The target is a DUF2218 domain-containing protein from Kribbella.

Target sequence: MAVVEALVETDRAARYVEQLSRHFGHMPGGMRLLAETPEELVIDLGGATWRIRAEDGGLALRVEADAERLDEVSAHVAERIEQIGRRDGLAVRWQPATD

Starting nanobody, numbered sequentially along its chain: QVQLQESGGGLVQAGGSLRLSCTTSGFTDKIVGMSWFRQAPGEEREFVGAILWYGDVTYYADSVKGRFTISRDNAKNTFYLQMNSLKTEDTAVYYCAARTVSRESGRNKRYWGQGTQVTVSS

Predicted complex (target, then binder):
């Protein structure tokens, strides 16, 4: 398993968590919400995990996948975030996991 | 037409170093990741390491961490694997791979090079 993280700067983090929650509630199979609070989503991506948490500085993203799939999963996550956040200029910059 | 071309393979003594290159051409879809795999005779293909486009993060299989380093040169459309402290168990055909996202459909695809042989002698 390999892990990447990002902090996507925004003052609208809670709004983006709500928006993403509604998108995943209507998505076709292959993606499942594993956990949902007003501040955090945990999403199953078919053997990979995407965690999204609203924090004071923005959206904290964490992606965990098999090493050979991390490029696929992280690209999917980054593209979705940047598309939804286009008006706010959201940009994902992955970093190695700190733990 | 899409092409990935590896180079830099060869024979090297254990403890030595070698640098592989992968040059990309003909891609019309966005490249979102580049990776190295290897396959020894009679074995399944094994992940070596990768670099992500959204932040230039590199990550590696446990068997090569601390010895191998991935980098890229966007100006030359070239992607590198620097291999240090080579061991006989690193002997394999090394393949580069590119992952794209289609502009039209959003589908991910992976493309493979033809491979370059690395042989580490004791």
């Amino acid at each position: 398993m390999a892990v990447v993280e990002a902090l996507v700067e925004t003052d609208r983090a809670a709004r983006y968590v709500e928006q993403l929650s509604r998108h995943f509630g209507h998505m076709p199979g292959g993606m499942r919400l594993l956990a949902e609070t007003p501040e955090e989503l945990v999403i199953d991506l078919g053997g990979a995990t995407w965690r999204i948490r609203a924090e004071d500085g923005g959206l904290a993203l964490r992606v965990e996948a098999d090493a050979e799939r991390l490029d696929e999963v992280s690209a999917h996550v980054a593209e979705r975030i940047e598309q939804i956040g286009r008006r706010d200029g959201l940009a994902v910059r992955w970093q190695p996991a700190t733990d | 037409q899409v092409q990935l071309q590896e180079s830099g393979g060869g024979l090297v003594q254990a403890g030595g170093s070698l640098r592989l290159s992968c040059t990309t051409s003909g891609f019309t879809d966005k490249i979102v990741g580049m990776s190295w795999f290897r396959q020894a005779p009679g074995e399944e293909r094994e992940f070596v390491g990768a670099i992500l486009w959204y932040g230039d993060v590199t990550y590696y299989a446990d068997s090569v961490k601390g010895r191998f380093t991935i980098s890229r040169d966007n100006a030359k459309n070239t992607f590198y694997l620097q291999m240090n402290s080579l061991k006989t168990e690193d002997t394999a055909v090394y393949y580069c791979a590119a992952r794209t996202v289609s502009r039209e459909s959003g589908r991910n695809k992976r493309y493979w090079g033809q491979g370059t042989q690395v042989t580490v002698s004791s």

All structures and shifts in binding described here are computed predictions, unconfirmed by measurement.

## Tyr59Phe and Arg99Gln

Consider Tyr59Phe with Arg99Gln, a pair predicted to weaken binding sharply relative to the starting nanobody. Tyr59, in CDR2, rests against the target's Ala67 and Leu70 and hydrogen-bonds to the backbone of Ala67 and Asp71. Arg99, in CDR3, forms a salt bridge with that same Asp71.

Phenylalanine lacks the hydroxyl and glutamine lacks the charge, so either loss could matter. The variant has no reliable bound model to inspect, and the starting design stays.

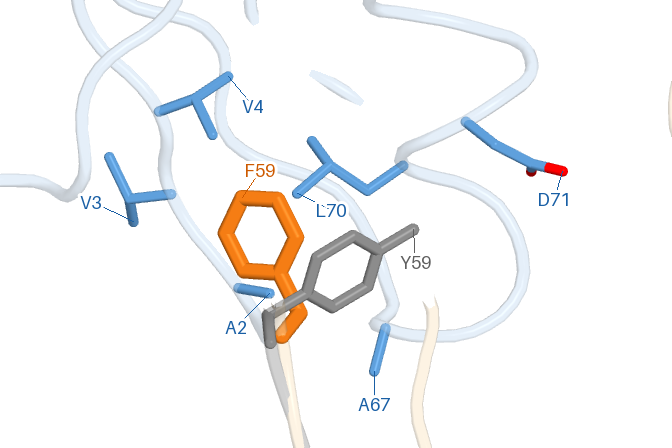
Tyr59Phe overlaid on the earlier pose near target Ala67, Leu70 and Asp71, with the old side chain gray, the new one orange and target residues blue. In every panel, a dashed line is a polar contact in that particular model; the text follows the consensus of the predictions, so the two can differ.

## Asn108Thr

The binder bearing Asn108Thr is predicted to engage the target more tightly than the starting design does. In CDR3, Asn108 lies against the target's Glu72, whereas threonine only brushes Glu72, Ala75 and His76. Nearby, the binder's Gly106 gains a backbone hydrogen bond to His76, so the branched threonine may help by shaping the loop. This variant becomes the best design so far.

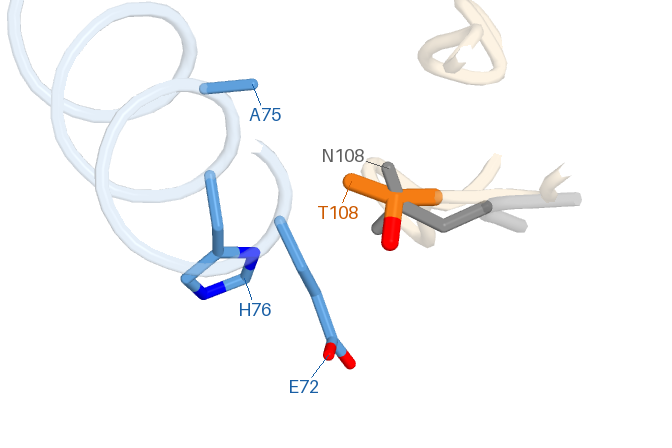
Asn108Thr beside target Glu72, Ala75 and His76.

## Val32Ile and Val101Leu

For Val32Ile with Val101Leu, the predicted effect on binding is strongly unfavorable. Val32 in CDR1 touches the target's Ala75, and Val101 in CDR3 touches its Glu79. Each change adds a carbon next to this target helix, which may crowd it, though no dependable complex emerges to show that. Both valines stay.

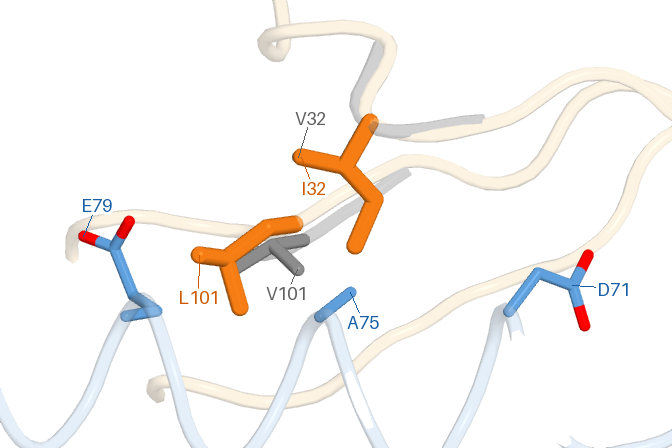
Val32Ile and Val101Leu overlaid on the earlier pose, with target Asp71, Ala75 and Glu79.

## Tyr54Arg and Arg107Asp

Predicted affinity after Tyr54Arg and Arg107Asp is improved. In CDR2, Tyr54 contacts the target's Ala75, Ala78, Glu82 and Trp94 and hydrogen-bonds to Glu79. Arginine forms salt bridges with both glutamates, lies along target Ala78, Val92 and Trp94, and keeps the backbone-to-backbone hydrogen bond with Trp94.

In CDR3, position 107 has no lasting target contact before or after, and Gly106 loses its bond to target His76. A positive charge beside two acids is the likeliest source of the gain, although the changes are not tested separately. Both carry forward.

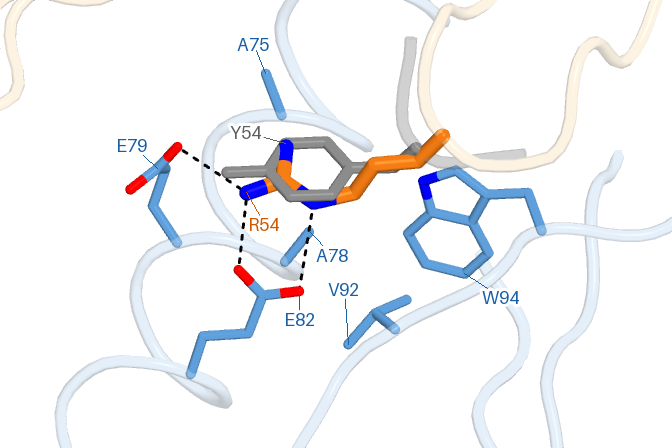
Tyr54Arg among target Ala78, Glu79, Glu82, Val92 and Trp94.

## Val32Ile and Arg54Tyr

Now take Val32Ile with Arg54Tyr, which is expected to worsen binding greatly. Ile32 makes fuller contact with the target's Ala75 than valine does, but the restored tyrosine gives up the salt bridges to target Glu79 and Glu82. New polar contacts from the binder's Arg99 and Thr108 to the target's Glu68–Glu72 stretch do not make up the difference. This fits a role for the arginine's charge, though Ile32 may share the blame. Neither change is kept.

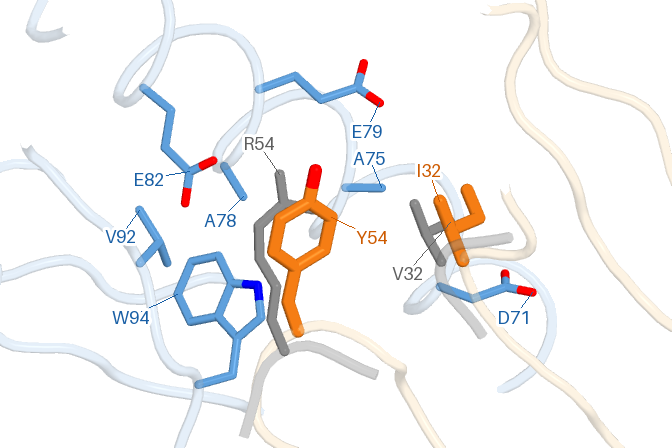
Arg54Tyr and Val32Ile with target Ala75, Glu79, Glu82 and Trp94.

## Tyr59Trp and Gly106Tyr

With Tyr59Trp and Gly106Tyr, the binder is modelled to hold the target far less tightly than the best design so far does. Tyr59 fits against target Ala2, Ala67 and Leu70 while bonding to the helix backbone, and Gly106 grazes target His76. Tryptophan is bulkier and has no hydroxyl, while replacing glycine restricts how CDR3 can bend. Either could explain why the variant finds no convincing placement, and it is dropped.

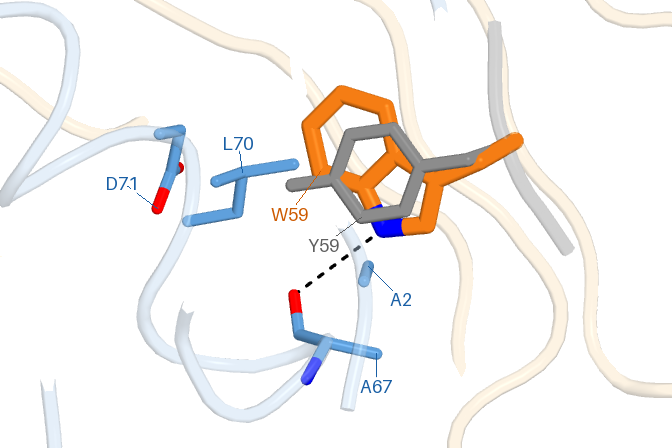
Tyr59Trp near target Ala2, Ala67, Leu70 and Asp71.

## Tyr59Asp

The computed effect of Tyr59Asp alone is strongly unfavorable. The nanobody takes a different pose, in which Asp59 touches target Met31, hydrogen-bonds to His76 and forms a salt bridge with Arg80. A short acid probably suits the original site poorly, since it cannot replace the ring's packing and would sit near the target's Asp71. New contacts in a displaced pose need not mean progress, and Tyr59 stays.

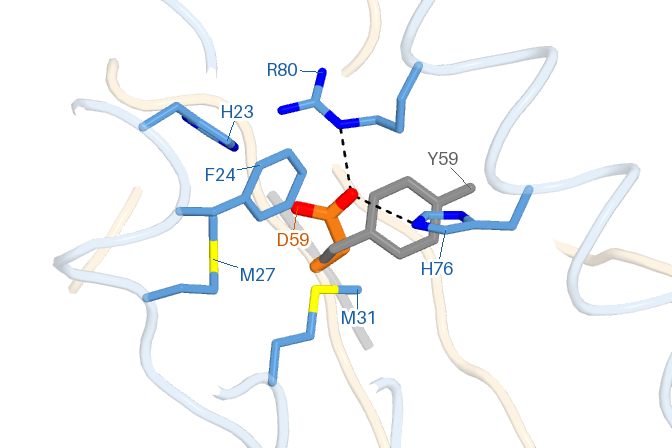
Tyr59Asp near target Met31, His76 and Arg80, with the earlier binder overlaid on the variant's pose.

## Val32Trp and Val101His

Modelled affinity after Val32Trp and Val101His is greatly reduced. Where Val32 only skims the target's Ala75, tryptophan reaches Ala75, Ala78 and Glu79 and hydrogen-bonds to the last. His101 keeps valine's contact with Glu79. The binder's Arg54, however, loses its packing against target Val92 and Trp94, suggesting that the added bulk disturbs a better fit next door. The pair is set aside.

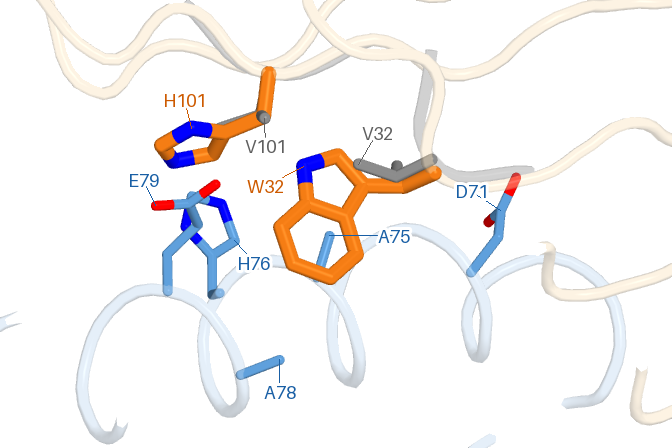
Val32Trp and Val101His facing target Ala75, Ala78 and Glu79.

## Leu52Phe

Consider Leu52Phe, which is predicted to make binding much worse. Leu52 in CDR2 sits against the target's Asp71 and Trp94. Phenylalanine keeps both and adds Val4, Leu70 and Ser74.

Elsewhere, the binder's Gly106 regains its bond to target His76, but Arg54 stops packing against target Trp94, and the binder's Arg103 approaches the like-charged Arg86 of the target. Those knock-on effects may outweigh the extra contact. Leucine stays.

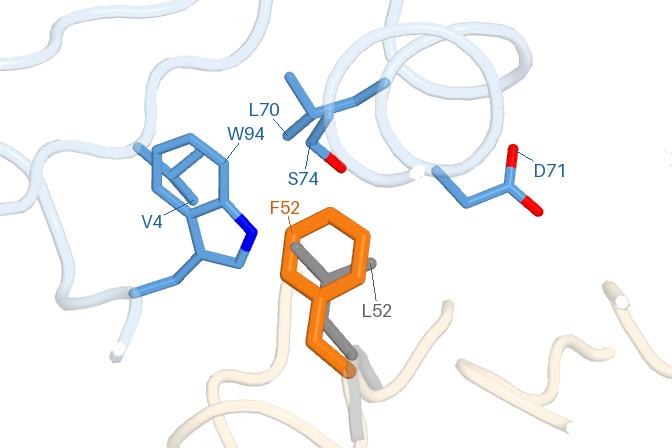
Leu52Phe among target Val4, Leu70, Asp71, Ser74 and Trp94.

## Gly55Met

The binder bearing Gly55Met is expected to bind far more weakly than the best design so far. Gly55 in CDR2 lightly touches target Arg93 and Trp94, right beside the backbone bond made by the binder's Arg54. Methionine may not fit there, or the turn may need glycine's flexibility. Without a trustworthy model of the complex the cause remains open, and glycine is retained.

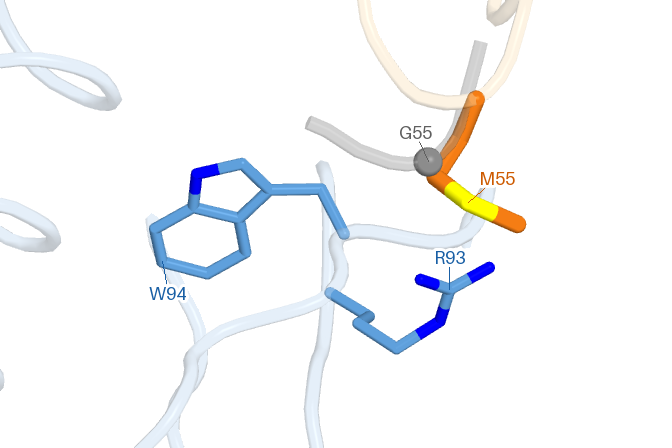
Gly55Met next to target Arg93 and Trp94.

## Val57Gly

The prediction for Val57Gly is also heavily unfavorable. Val57 in CDR2 lies across the target's Trp94, Gln95 and Pro96. Glycine removes that nonpolar side chain and may loosen the loop, which could be why no clear binding arrangement appears. The change is discarded.

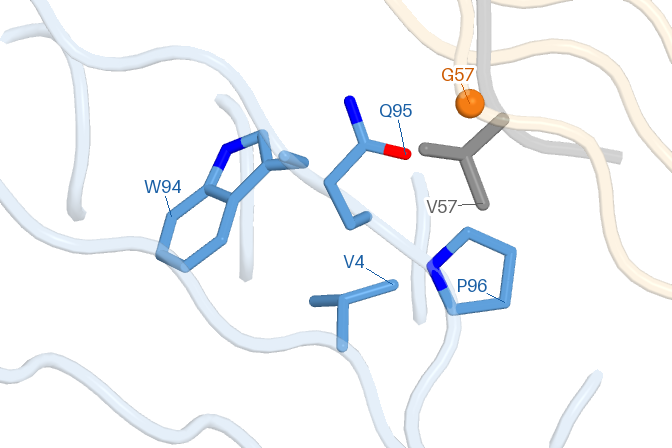
Val57Gly with target Val4, Trp94, Gln95 and Pro96.

## Arg99Lys

Computed affinity after Arg99Lys is reduced. Lysine still touches the target's Asp71 and Glu72, but the salt bridge to Asp71 disappears. Positive charge alone seems insufficient here, perhaps because pairing with the acid takes arginine's longer reach and broad, flat tip. Arg99 stays.

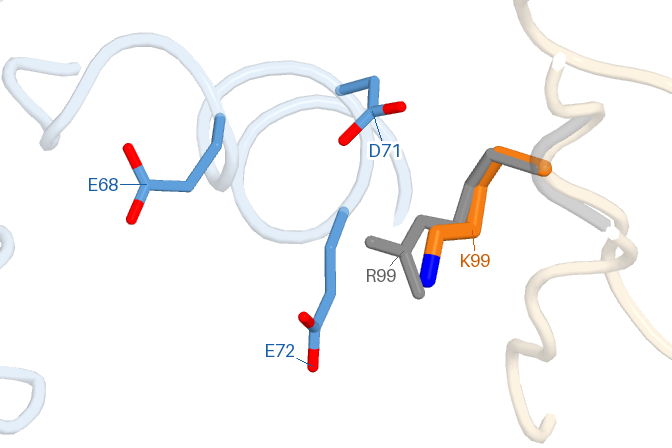
Arg99Lys beside target Glu68, Asp71 and Glu72.

## Tyr59Ala

Next comes Tyr59Ala, which is predicted to worsen binding. Alanine keeps contact with target Ala67 but loses Ala2, Leu70 and the hydrogen bonds to the helix backbone. The effects spread: the binder's Leu52 and Arg54 no longer pack against target Trp94, and its Arg110 loses a bond to the backbone of target Glu68.

The penalty is milder than with aspartate, plausibly because alanine brings no negative charge to an acidic site. Tyrosine is kept.

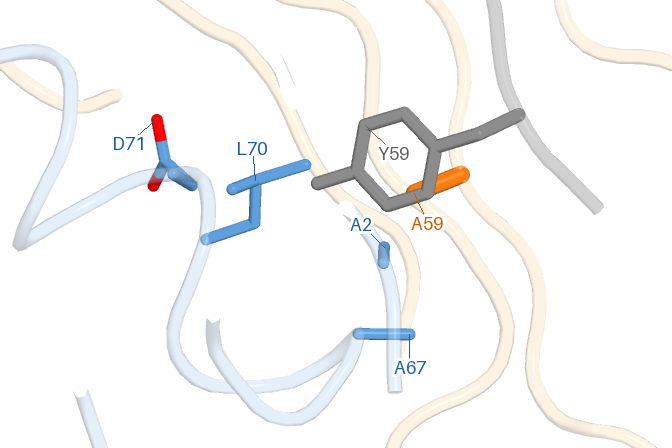
Tyr59Ala near target Ala2, Ala67, Leu70 and Asp71.

## Glu104Ile

The binder carrying Glu104Ile is predicted to engage the target more tightly than the best design so far does. Neither residue at this CDR3 position makes steady contact, and the binder's Tyr59 even loses its contact with target Ala2 and its hydrogen bond to Ala67. The contacts do not explain the gain, although shedding a negative charge might help against an acidic surface. The change carries forward.

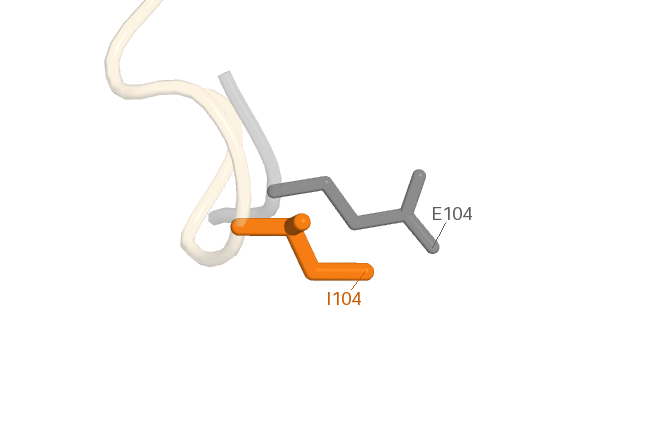
Glu104Ile, with no target residue close enough to be drawn.

## Met34Leu and Leu52Ile

For Met34Leu with Leu52Ile, the modelled effect on binding is unfavorable. Position 34 in CDR1 has no persistent target contact either way. Ile52 keeps target Asp71 but trades Trp94 for Leu70, while the binder's Tyr59 recovers its contact with target Ala2 and its bond to Ala67. Losing the tryptophan contact may be the cost, though Leu34 could also alter the nanobody's own packing. Neither change is adopted.

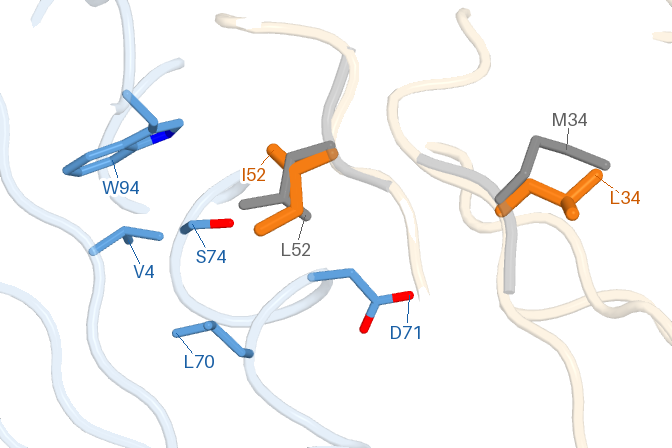
Leu52Ile and Met34Leu with target Leu70, Asp71 and Trp94.

## Tyr59Leu and Thr108Tyr

Expected affinity after Tyr59Leu and Thr108Tyr falls steeply. Leucine cannot reproduce Tyr59's hydrogen bond to the backbone of target Asp71, and Tyr108 puts a large ring where threonine rests against target Glu72. The variant cannot be placed on the target with confidence, so the two effects remain unresolved, and it is dropped.

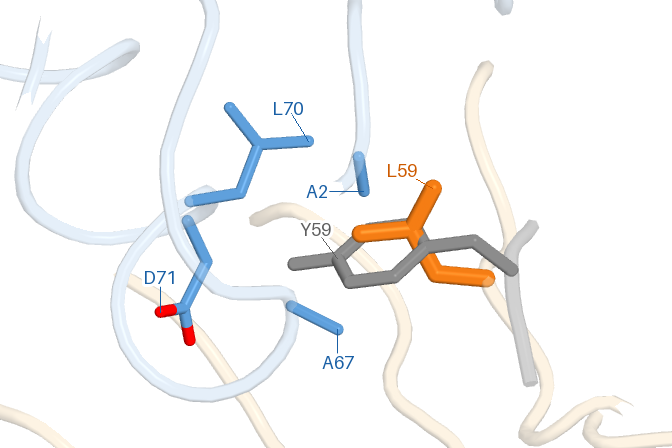
Tyr59Leu near target Ala2, Ala67, Leu70 and Asp71.

## What this target wants

The best design overall carries Tyr54Arg, Glu104Ile, Arg107Asp and Asn108Thr, and it is predicted to bind far better than the starting nanobody.

Final sequence: QVQLQESGGGLVQAGGSLRLSCTTSGFTDKIVGMSWFRQAPGEEREFVGAILWRGDVTYYADSVKGRFTISRDNAKNTFYLQMNSLKTEDTAVYYCAARTVSRISGDTKRYWGQGTQVTVSS

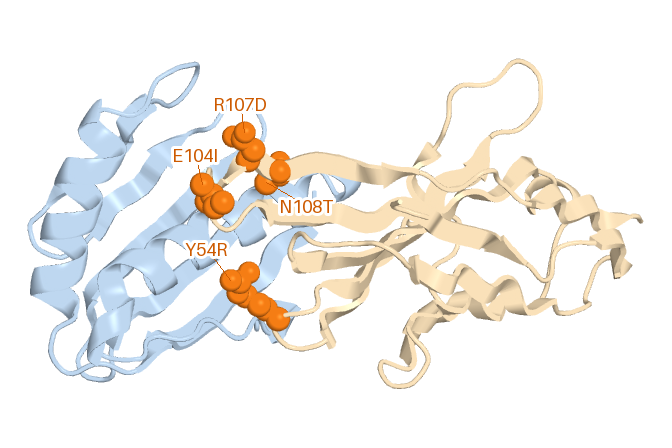
The final complex, with the target pale blue, the binder pale orange and the side chains that differ from the start as orange spheres.

The predictions favor positive side chains along the target's acidic helix. The binder's Arg99 and Arg110 pair with target Asp71, Arg54 with target Glu79 and Glu82, and Lys30 with Glu79 as well. Geometry appears to count too, since lysine is a poorer choice at 99.

They also favor a closely fitted CDR2: tyrosine at 59 to pack and bond to the target backbone, glycine at 55, and Leu52, Arg54 and Val57 gathered around target Trp94. The framework's Phe37 and Phe47 cover the area of target Ala67 and Glu68, though neither is varied. In CDR3, Thr108 and Ile104 each help despite little or no direct contact, while Asp107 is never tested alone.

The predictions argue against replacing Tyr59, enlarging positions 52 or 55, and stripping the side chain from 57. Larger residues at 32 and 101 also fare badly, though only paired changes test them. Added contacts are a poor trade in these models when they cost the binder its salt bridges or its packing around the target's Trp94.